# Reading a nanobody interface with a SegE-like GIY-YIG protein

The target, a putative endonuclease with a SegE-like GIY-YIG domain: MWTYENKPFDEAPDEYQGFVYLITELDTGKKYIGKKNFWRPKTLPKNSKRNRRVRTRVESDWRDYYGSSKEVQQLVEDKGRENYSREILHLCKSKGSMSYYEAKIQFQCDVLLSDEYYNEFIGCKIHSKHLKL

The starting nanobody: QVQLQESGGGLVQAGGSLRLSCAASGSISSFHYMGWYRQAPGKEREFVAAIMDNGEAYYRDSVKGRFTISRDNAKNTVYLQMNSLKPEDTAVYYCAAFLRIGLDLKRYWGQGTQVTVSS

Predicted complex (target, then binder):
């Protein structure tokens, strides 16, 4: 189960696009920092009543998500989900702010140089005009 | 600077109970989480249970329903109530505490306490 500010978090909020998270492996204390969308786009096809496509959104797989790291995903499978806590660090109103806060936090924690993190990559392209804080 | 001292280990018959205690030299409310780990002879140290600062508890599947982790912030102590003990629970049990500094975790270990479950 995800937590935010030490409380259970089980509903995707309408006003946020996604979040920056921390996964902690409880037996080692080793961590992973990433980002995840709450929402993904979906385009409904034309039909006989609507002569144009409808753009909407649907909830992502965030509820069962254990990060984008193949190594961490394999560890979760091998050791069991009960060995991993999942925390939301920051709620983000845009994909731009997700990328910004992910990179900011990853650098602040020195995730590529620290033995305490599974992270192997920091990549971002960030434009100020895409930030909604 | 933080020191952890386990107690409550010993010899018990299968089906019996023990309660482990882990006393901290400082306030346990500052730790992100505390937990119990165990190491049997010839095996790697393994996770048993953890309790988060928000009170959420996590258990290894093999102990879930038999073991209960709890904490008493006033006494700076974390407990592991172990019921329905089995010979395979025999191990040295270690208390650990994880202090969050920013998002980094500093880890503190106790010295360990022996638990032996006879058949």
């Amino acid at each position: 189960m995800w937590t935010y500010e030490n409380k259970p978090f089980d509903e995707a909020p309408d006003e946020y696009q996604g979040f920056v998270y921390l996964i902690t492996e409880l037996d080692t204390g080793k961590k992973y920092i990433g980002k995840k969308n709450f929402w993904r786009p979906k385009t409904l096809p034309k039909n006989s009543k609507r002569n144009r496509r409808v753009r909407t959104r649907v909830e992502s797989d965030w509820r069962d998500y254990y990060g984008s790291s193949k190594e961490v995903q394999q560890l979760v499978e091998d050791k069991g989900r009960e060995n991993y806590s999942r925390e939301i660090l920051h709620l983000c109103k845009s994909k731009g702010s997700m990328s910004y806060y992910e990179a900011k936090i990853q650098f602040q924690c020195d995730v590529l140089l620290s033995d305490e993190y599974y992270n192997e990559f920091i990549g971002c392209k960030i434009h100020s005009k895409h930030l909604k804080l | 600077q933080v020191q952890l001292q386990e107690s409550g280990g010993g010899l018990v018959q299968a089906g019996g109970s023990l309660r482990l205690s882990c006393a901290a030299s400082g306030s346990i409310s500052s730790f992100h989480y505390m937990g119990w780990y165990r190491q049997a002879p010839g095996k790697e140290r393994e996770f048993v249970a953890a309790i988060m600062d928000n009170g959420e508890a996590y258990y290894r599947d093999s102990v879930k329903g038999r073991f209960t982790i709890s904490r008493d912030n006033a006494k700076n102590t974390v407990y592991l109530q172990m019921n329905s003990l089995k010979p395979e629970d025999t191990a040295v049990y270690y208390c650990a505490a994880f202090l969050r500094i920013g998002l980094d975790l500093k880890r503190y270990w106790g010295q360990g306490t022996q638990v032996t479950v006879s058949s």

The site centres on the target's L26 to G29 stretch, where binder Y33, Y37, F47 and Y58 gather around L26. Nearby lie the target's acidic E82, E87 and E116 and a hydrophobic patch at L89 and C109. Numbering is sequential along each chain, without an antibody scheme. All structures and outcomes here are computed, not measured, and real binding may differ.

## CDR2 and the edge of the L26 site

The first round swaps Y to H at binder position 58, where the tyrosine rests against target L26 and S85. Predicted affinity rises sharply, and H58 is carried forward. The histidine keeps L26, lies against target E82 and hydrogen-bonds to its backbone. Binder Y59 also bonds to E82, binder M52 reaches L26, and a repulsion between binder D61 and E82 disappears, though binder D104 loses its bond to target Y117. The smaller ring probably lets this edge settle closer.

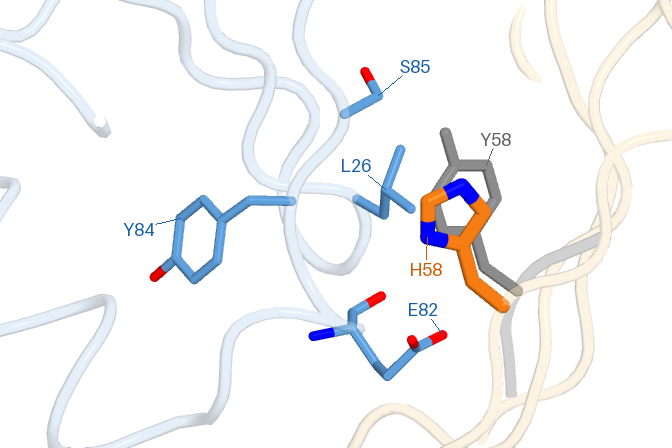
Y to H at position 58, with the old side chain gray, the new one orange and target L26, E82, Y84 and S85 blue. Throughout, dashed lines are the polar contacts of just the one model drawn; some don't hold up in repeat predictions, and the text doesn't count them.

## CDR3 and its CDR2 neighbours

Next come two CDR3 swaps, L to E at position 103 and R to L at position 107. L103 covers target L89 and C109, while R107 bonds to the target's T28 backbone and pairs with E116. Predicted affinity is far lower than for the best design so far. The nanobody docks differently, with E103 forming a salt bridge to target K104, which apparently cannot make up for the original contacts.

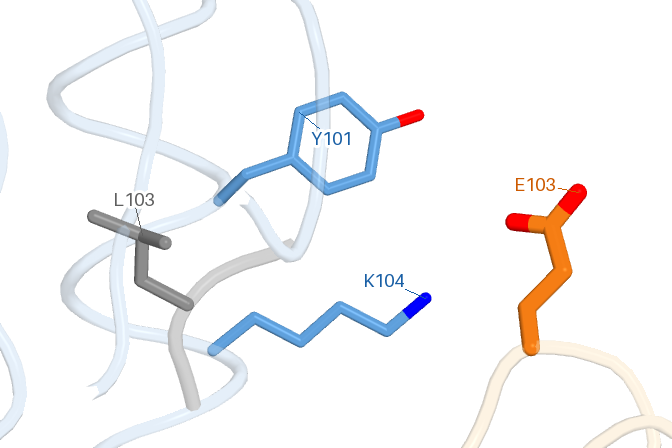
L to E at position 103 near target Y101 and K104, with the old binder laid onto the new pose.

Binder N54 in CDR2 lies against target N6, and D104 in CDR3 grazes target K31 and Y117. With N to G at position 54 and D to G at position 104, predicted binding is greatly reduced. No reliable docking emerges; two glycines may leave the loops too flexible.

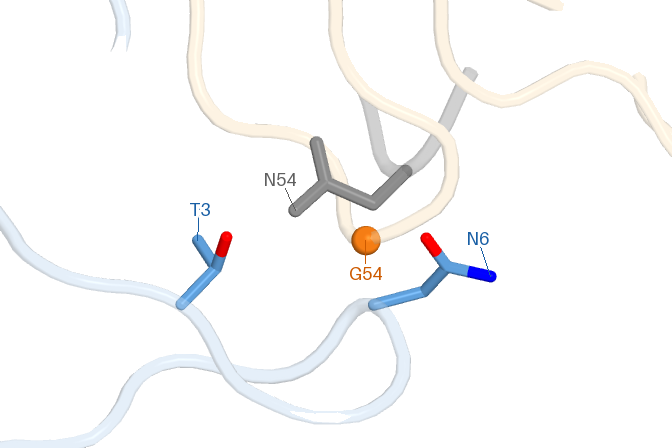
N to G at position 54, beside target T3 and N6.

F to L at position 98 replaces a CDR3 ring that only brushes target L26 and G29. Predicted affinity falls steeply, and the binder's placement becomes uncertain. Such light contacts do not explain the loss, so the ring may support CDR3 itself.

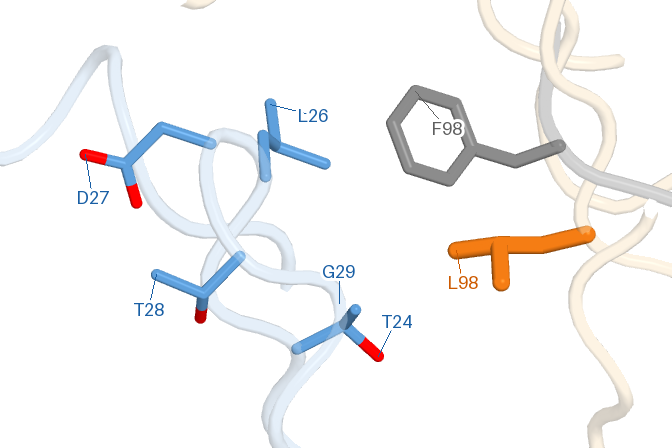
F to L at position 98, with target T24 and L26 to G29.

Further along CDR3, L to Q at position 105 changes a side chain resting on target G29. Predicted affinity is lower, though the drop is less severe. Glutamine finds no lasting partner, and contacts shift in all three loops. A nonpolar group probably suits the bare surface of a glycine better.

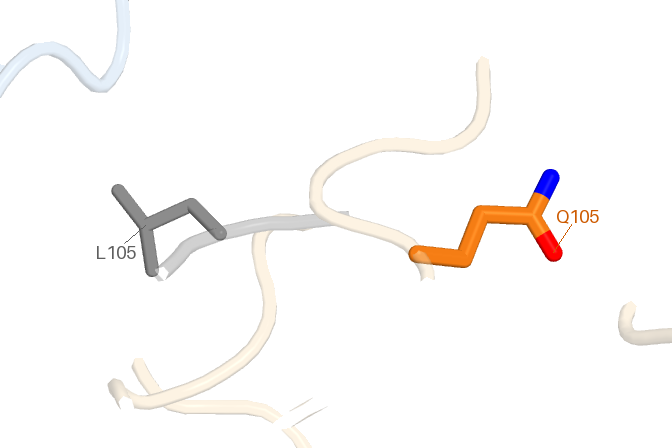
L to Q at position 105, with no target residue close enough to draw.

The next round pairs M to S at position 52, a CDR2 contact with target L26, and F to Q at position 98, at the fringe of L26 and G29. The combination is predicted to be very damaging. There is no dependable model of the complex, perhaps because both swaps remove hydrophobic bulk around L26.

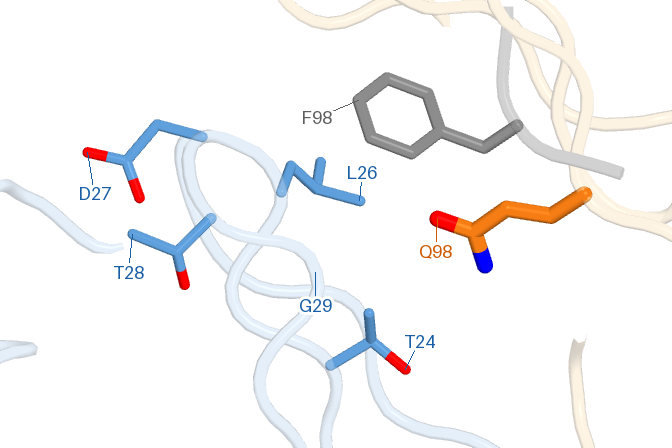
F to Q at position 98, with target T24 and L26 to G29.

R to D at position 107 reverses the charge facing target T28 and E116. Predicted affinity falls a long way. The aspartate pairs with target K31 instead, but a short acid seems a poor substitute for a long base that reaches E116.

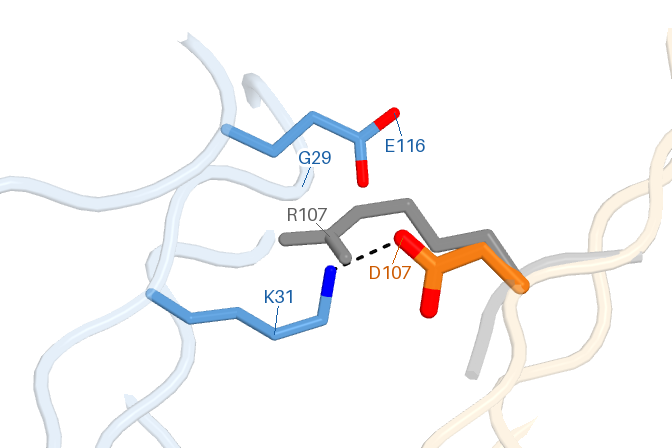
R to D at position 107, among target G29, K31 and E116.

In CDR2, A to G at position 50 and E to D at position 56 shorten residues that scarcely reach the target, the first at L26 and the second at M1 and T3. Predicted binding is much reduced, with no trustworthy pose. The contacts offer no clear explanation.

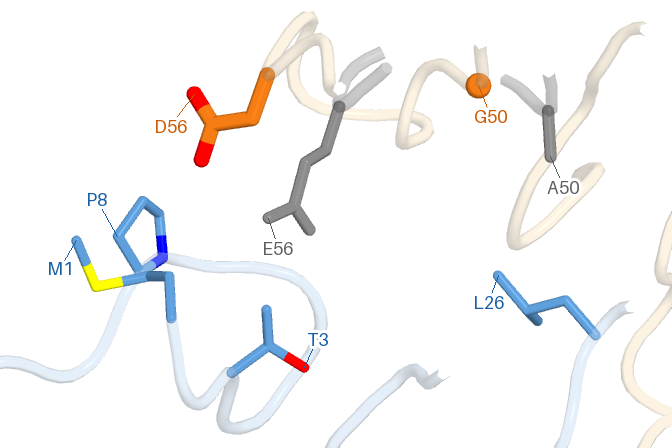
A to G at position 50 and E to D at position 56, with target M1, T3, P8 and L26.

## CDR1 on the strands, CDR3 at T28

Y33 in CDR1 covers target T24 and L26 and bonds to the L26 backbone, while R100 in CDR3 pairs with target E87. This round makes Y to I at position 33 and R to L at position 100. Predicted affinity is far lower, and the binder cannot be placed reliably. Neither new side chain can make the old polar interaction, so either could be responsible.

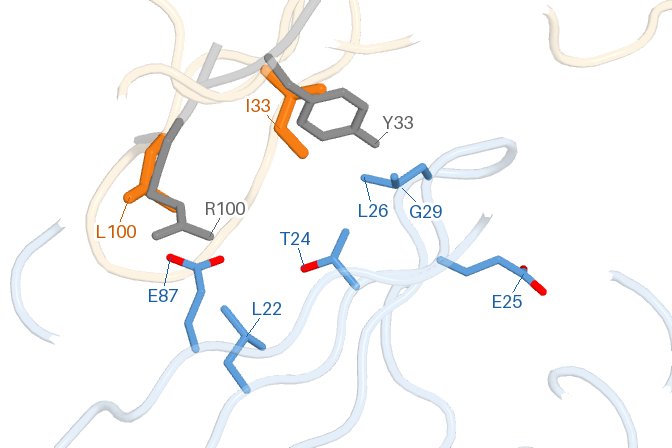
Y to I at position 33 and R to L at position 100, with target T24, L26 and E87.

Y to S at position 33 alters the same contact, now alongside D to L at position 53, whose aspartate hydrogen-bonds to target N6. Together they are predicted to be strongly damaging. S33 makes no consistent contact, and L53 leans on N6 without bonding. Serine is probably too short, although the two effects cannot be separated.

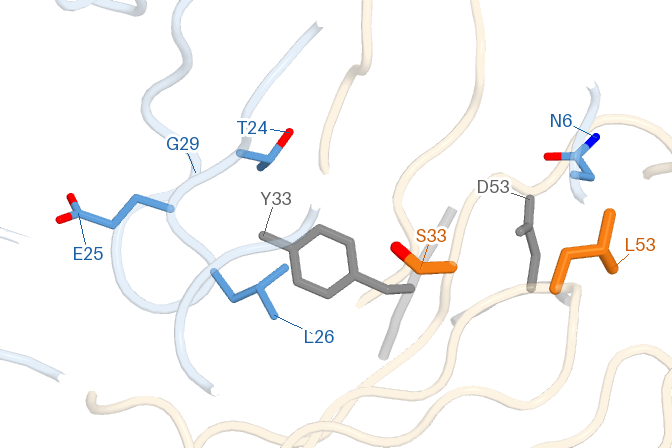
Y to S at position 33 and D to L at position 53, with target N6, T24 and L26.

R to L at position 107 now appears alone, again replacing the partner of target T28 and E116. Predicted affinity falls sharply, leaving no convincing pose. This swap therefore does harm even with binder L103 intact, presumably because leucine offers neither charge nor a side-chain hydrogen bond.

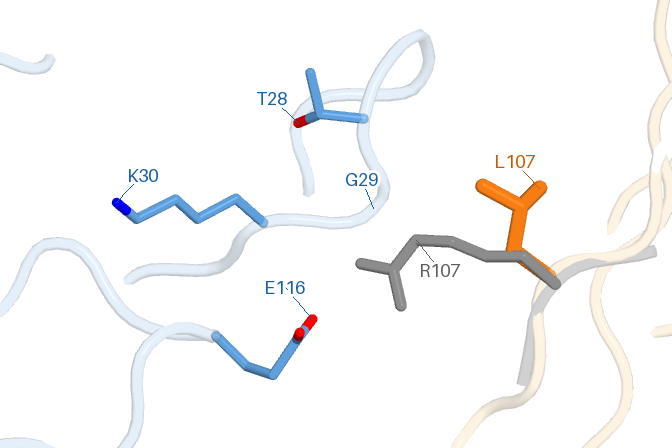
R to L at position 107, laid onto the earlier pose beside target T28 and E116.

In CDR1, H to I at position 32 replaces a histidine that hydrogen-bonds to target E87. Predicted binding is greatly reduced. Isoleucine only skims target N6 and E87, while binder Y33 loses its bond to L26 and binder M52 its contact there. The disturbance seems to spread into the centre of the site.

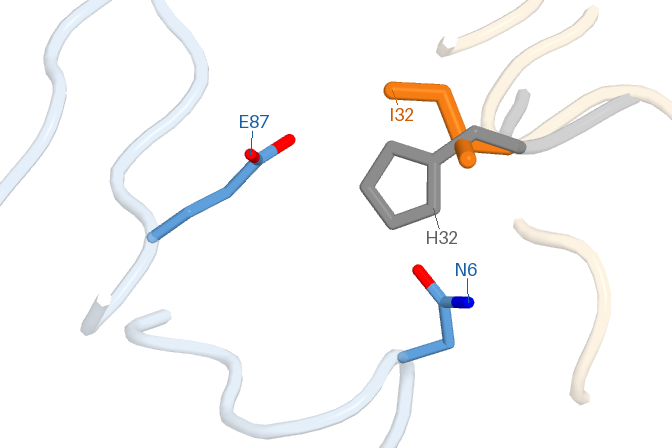
H to I at position 32, near target N6 and E87.

Another round combines F to M at position 98, near target L26 and G29, with R to Y at position 107, opposite T28 and E116. Predicted affinity is much lower, and the docking is unresolved. Losing the ring or the charge could account for this, given the earlier single swaps.

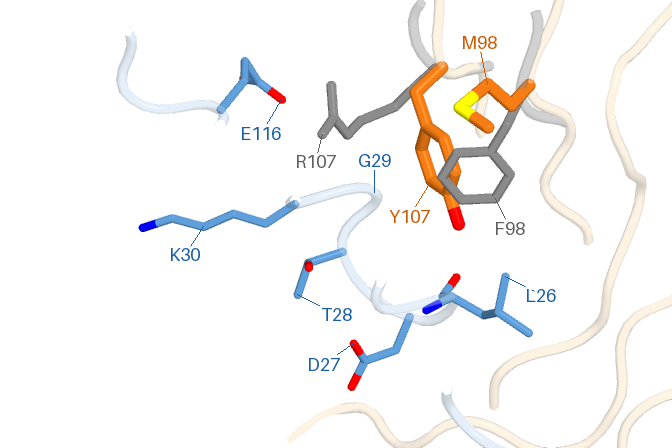
F to M at position 98 and R to Y at position 107, laid onto the earlier pose by target L26 to K30 and E116.

Y to Q at position 33 changes only the ring over target T24 and L26. The swap is predicted to be highly damaging. The binder shifts, Q33 hardly reaches target L26 and E82, and binder Y37 trades its L26 backbone bond for one to target N83. Tyrosine probably fixes the pose by combining a broad face with a well-placed hydroxyl.

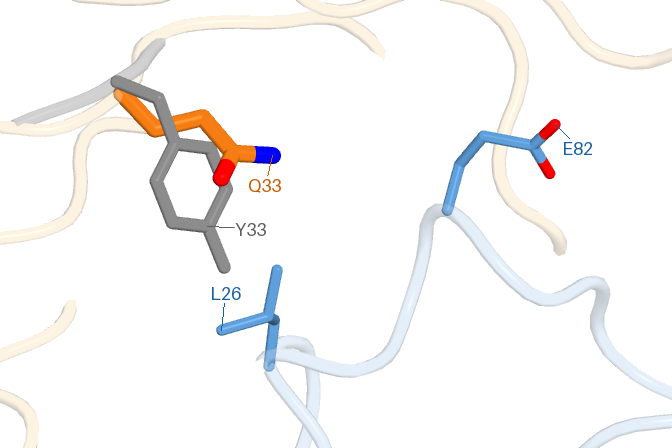
Y to Q at position 33, with target L26 and E82.

## CDR2 and CDR3 along the flanks

D to E at position 53 lengthens the partner of target N6, while L to P at position 105 changes the residue on target G29. Predicted affinity falls heavily. E53 still bonds to N6 and P105 meets target L22 and K31, but binder contacts with target E82, N83 and L89 are lost. Proline may reshape CDR3, though its effect is not isolated.

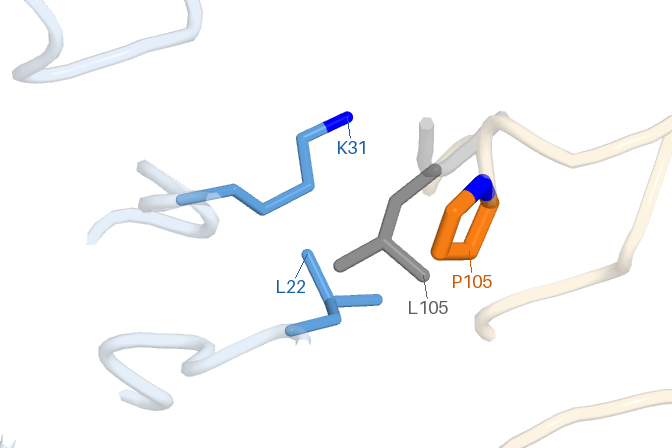
L to P at position 105, beside target L22 and K31.

M to F at position 52 changes a contact with target L26, and R to K at position 107 changes the link to T28 and E116. Predicted binding is improved, and both swaps join H58 in the best design so far. F52 spans target L26 and S85, while K107 keeps both polar interactions and also lies against T28. Binder Y37, N54 and F98 gain contacts too. Broader packing with the charge preserved is a plausible reason, but neither swap can be credited alone.

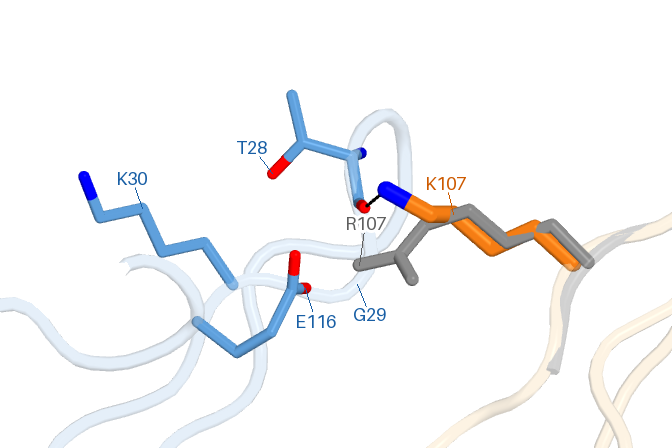
R to K at position 107, with target T28, G29, K30 and E116.

On that background, L to R at position 103 replaces the leucine on target L89 and C109. Predicted affinity is far lower. Arginine keeps both contacts, adds target I105 and bonds through its backbone to target Y117, yet binder N54 and H58 lose contacts with N6 and E82. Placing charge on a hydrophobic patch is probably costly, which also fits the earlier glutamate.

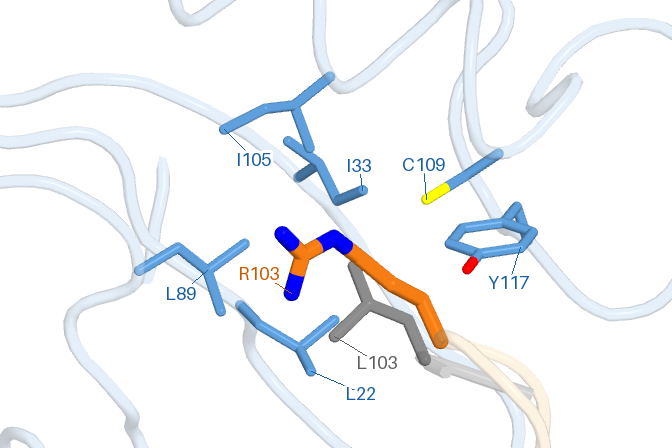
L to R at position 103, with target L89, I105, C109 and Y117.

## The whole interface

The best design overall carries F52, H58 and K107, with a confidently modelled interface and much higher predicted affinity than the start.

Its sequence: QVQLQESGGGLVQAGGSLRLSCAASGSISSFHYMGWYRQAPGKEREFVAAIFDNGEAHYRDSVKGRFTISRDNAKNTVYLQMNSLKPEDTAVYYCAAFLRIGLDLKKYWGQGTQVTVSS

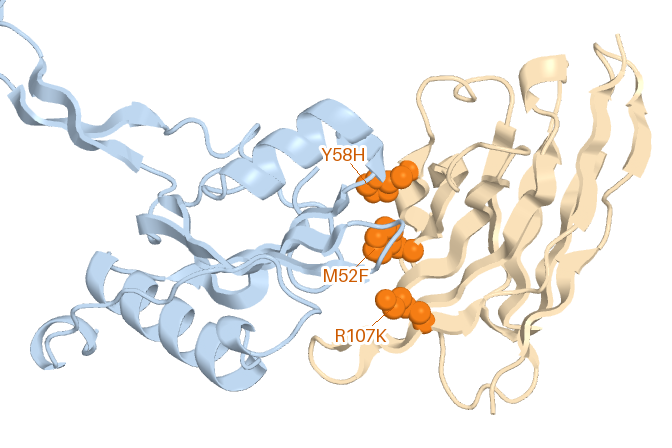
The final complex, target pale blue and binder pale orange, with the changed side chains as orange spheres.

The predictions favor an aromatic enclosure for target L26, built from binder Y33, Y37, F47, F52 and H58, with both tyrosines bonding to its backbone. Histidine at 58, which also engages target E82, is the one gain traced to a single swap. Around this core they favor matched polar partners: binder D53 and N54 for target N6, and positive charges at binder 64, 100 and 107 for target E82, E87 and E116.

In CDR3 they favor phenylalanine at 98 and leucine at 105 over target G29, and leucine at 103 on the hydrophobic patch. Binder H32 also appears worth keeping, although it is not among the final contacts. They disfavor removing the ring at 33 or 98, charging 103 and losing the positive charge at 107. Glycine and proline in the loops also look unfavorable, though that evidence comes only from paired swaps.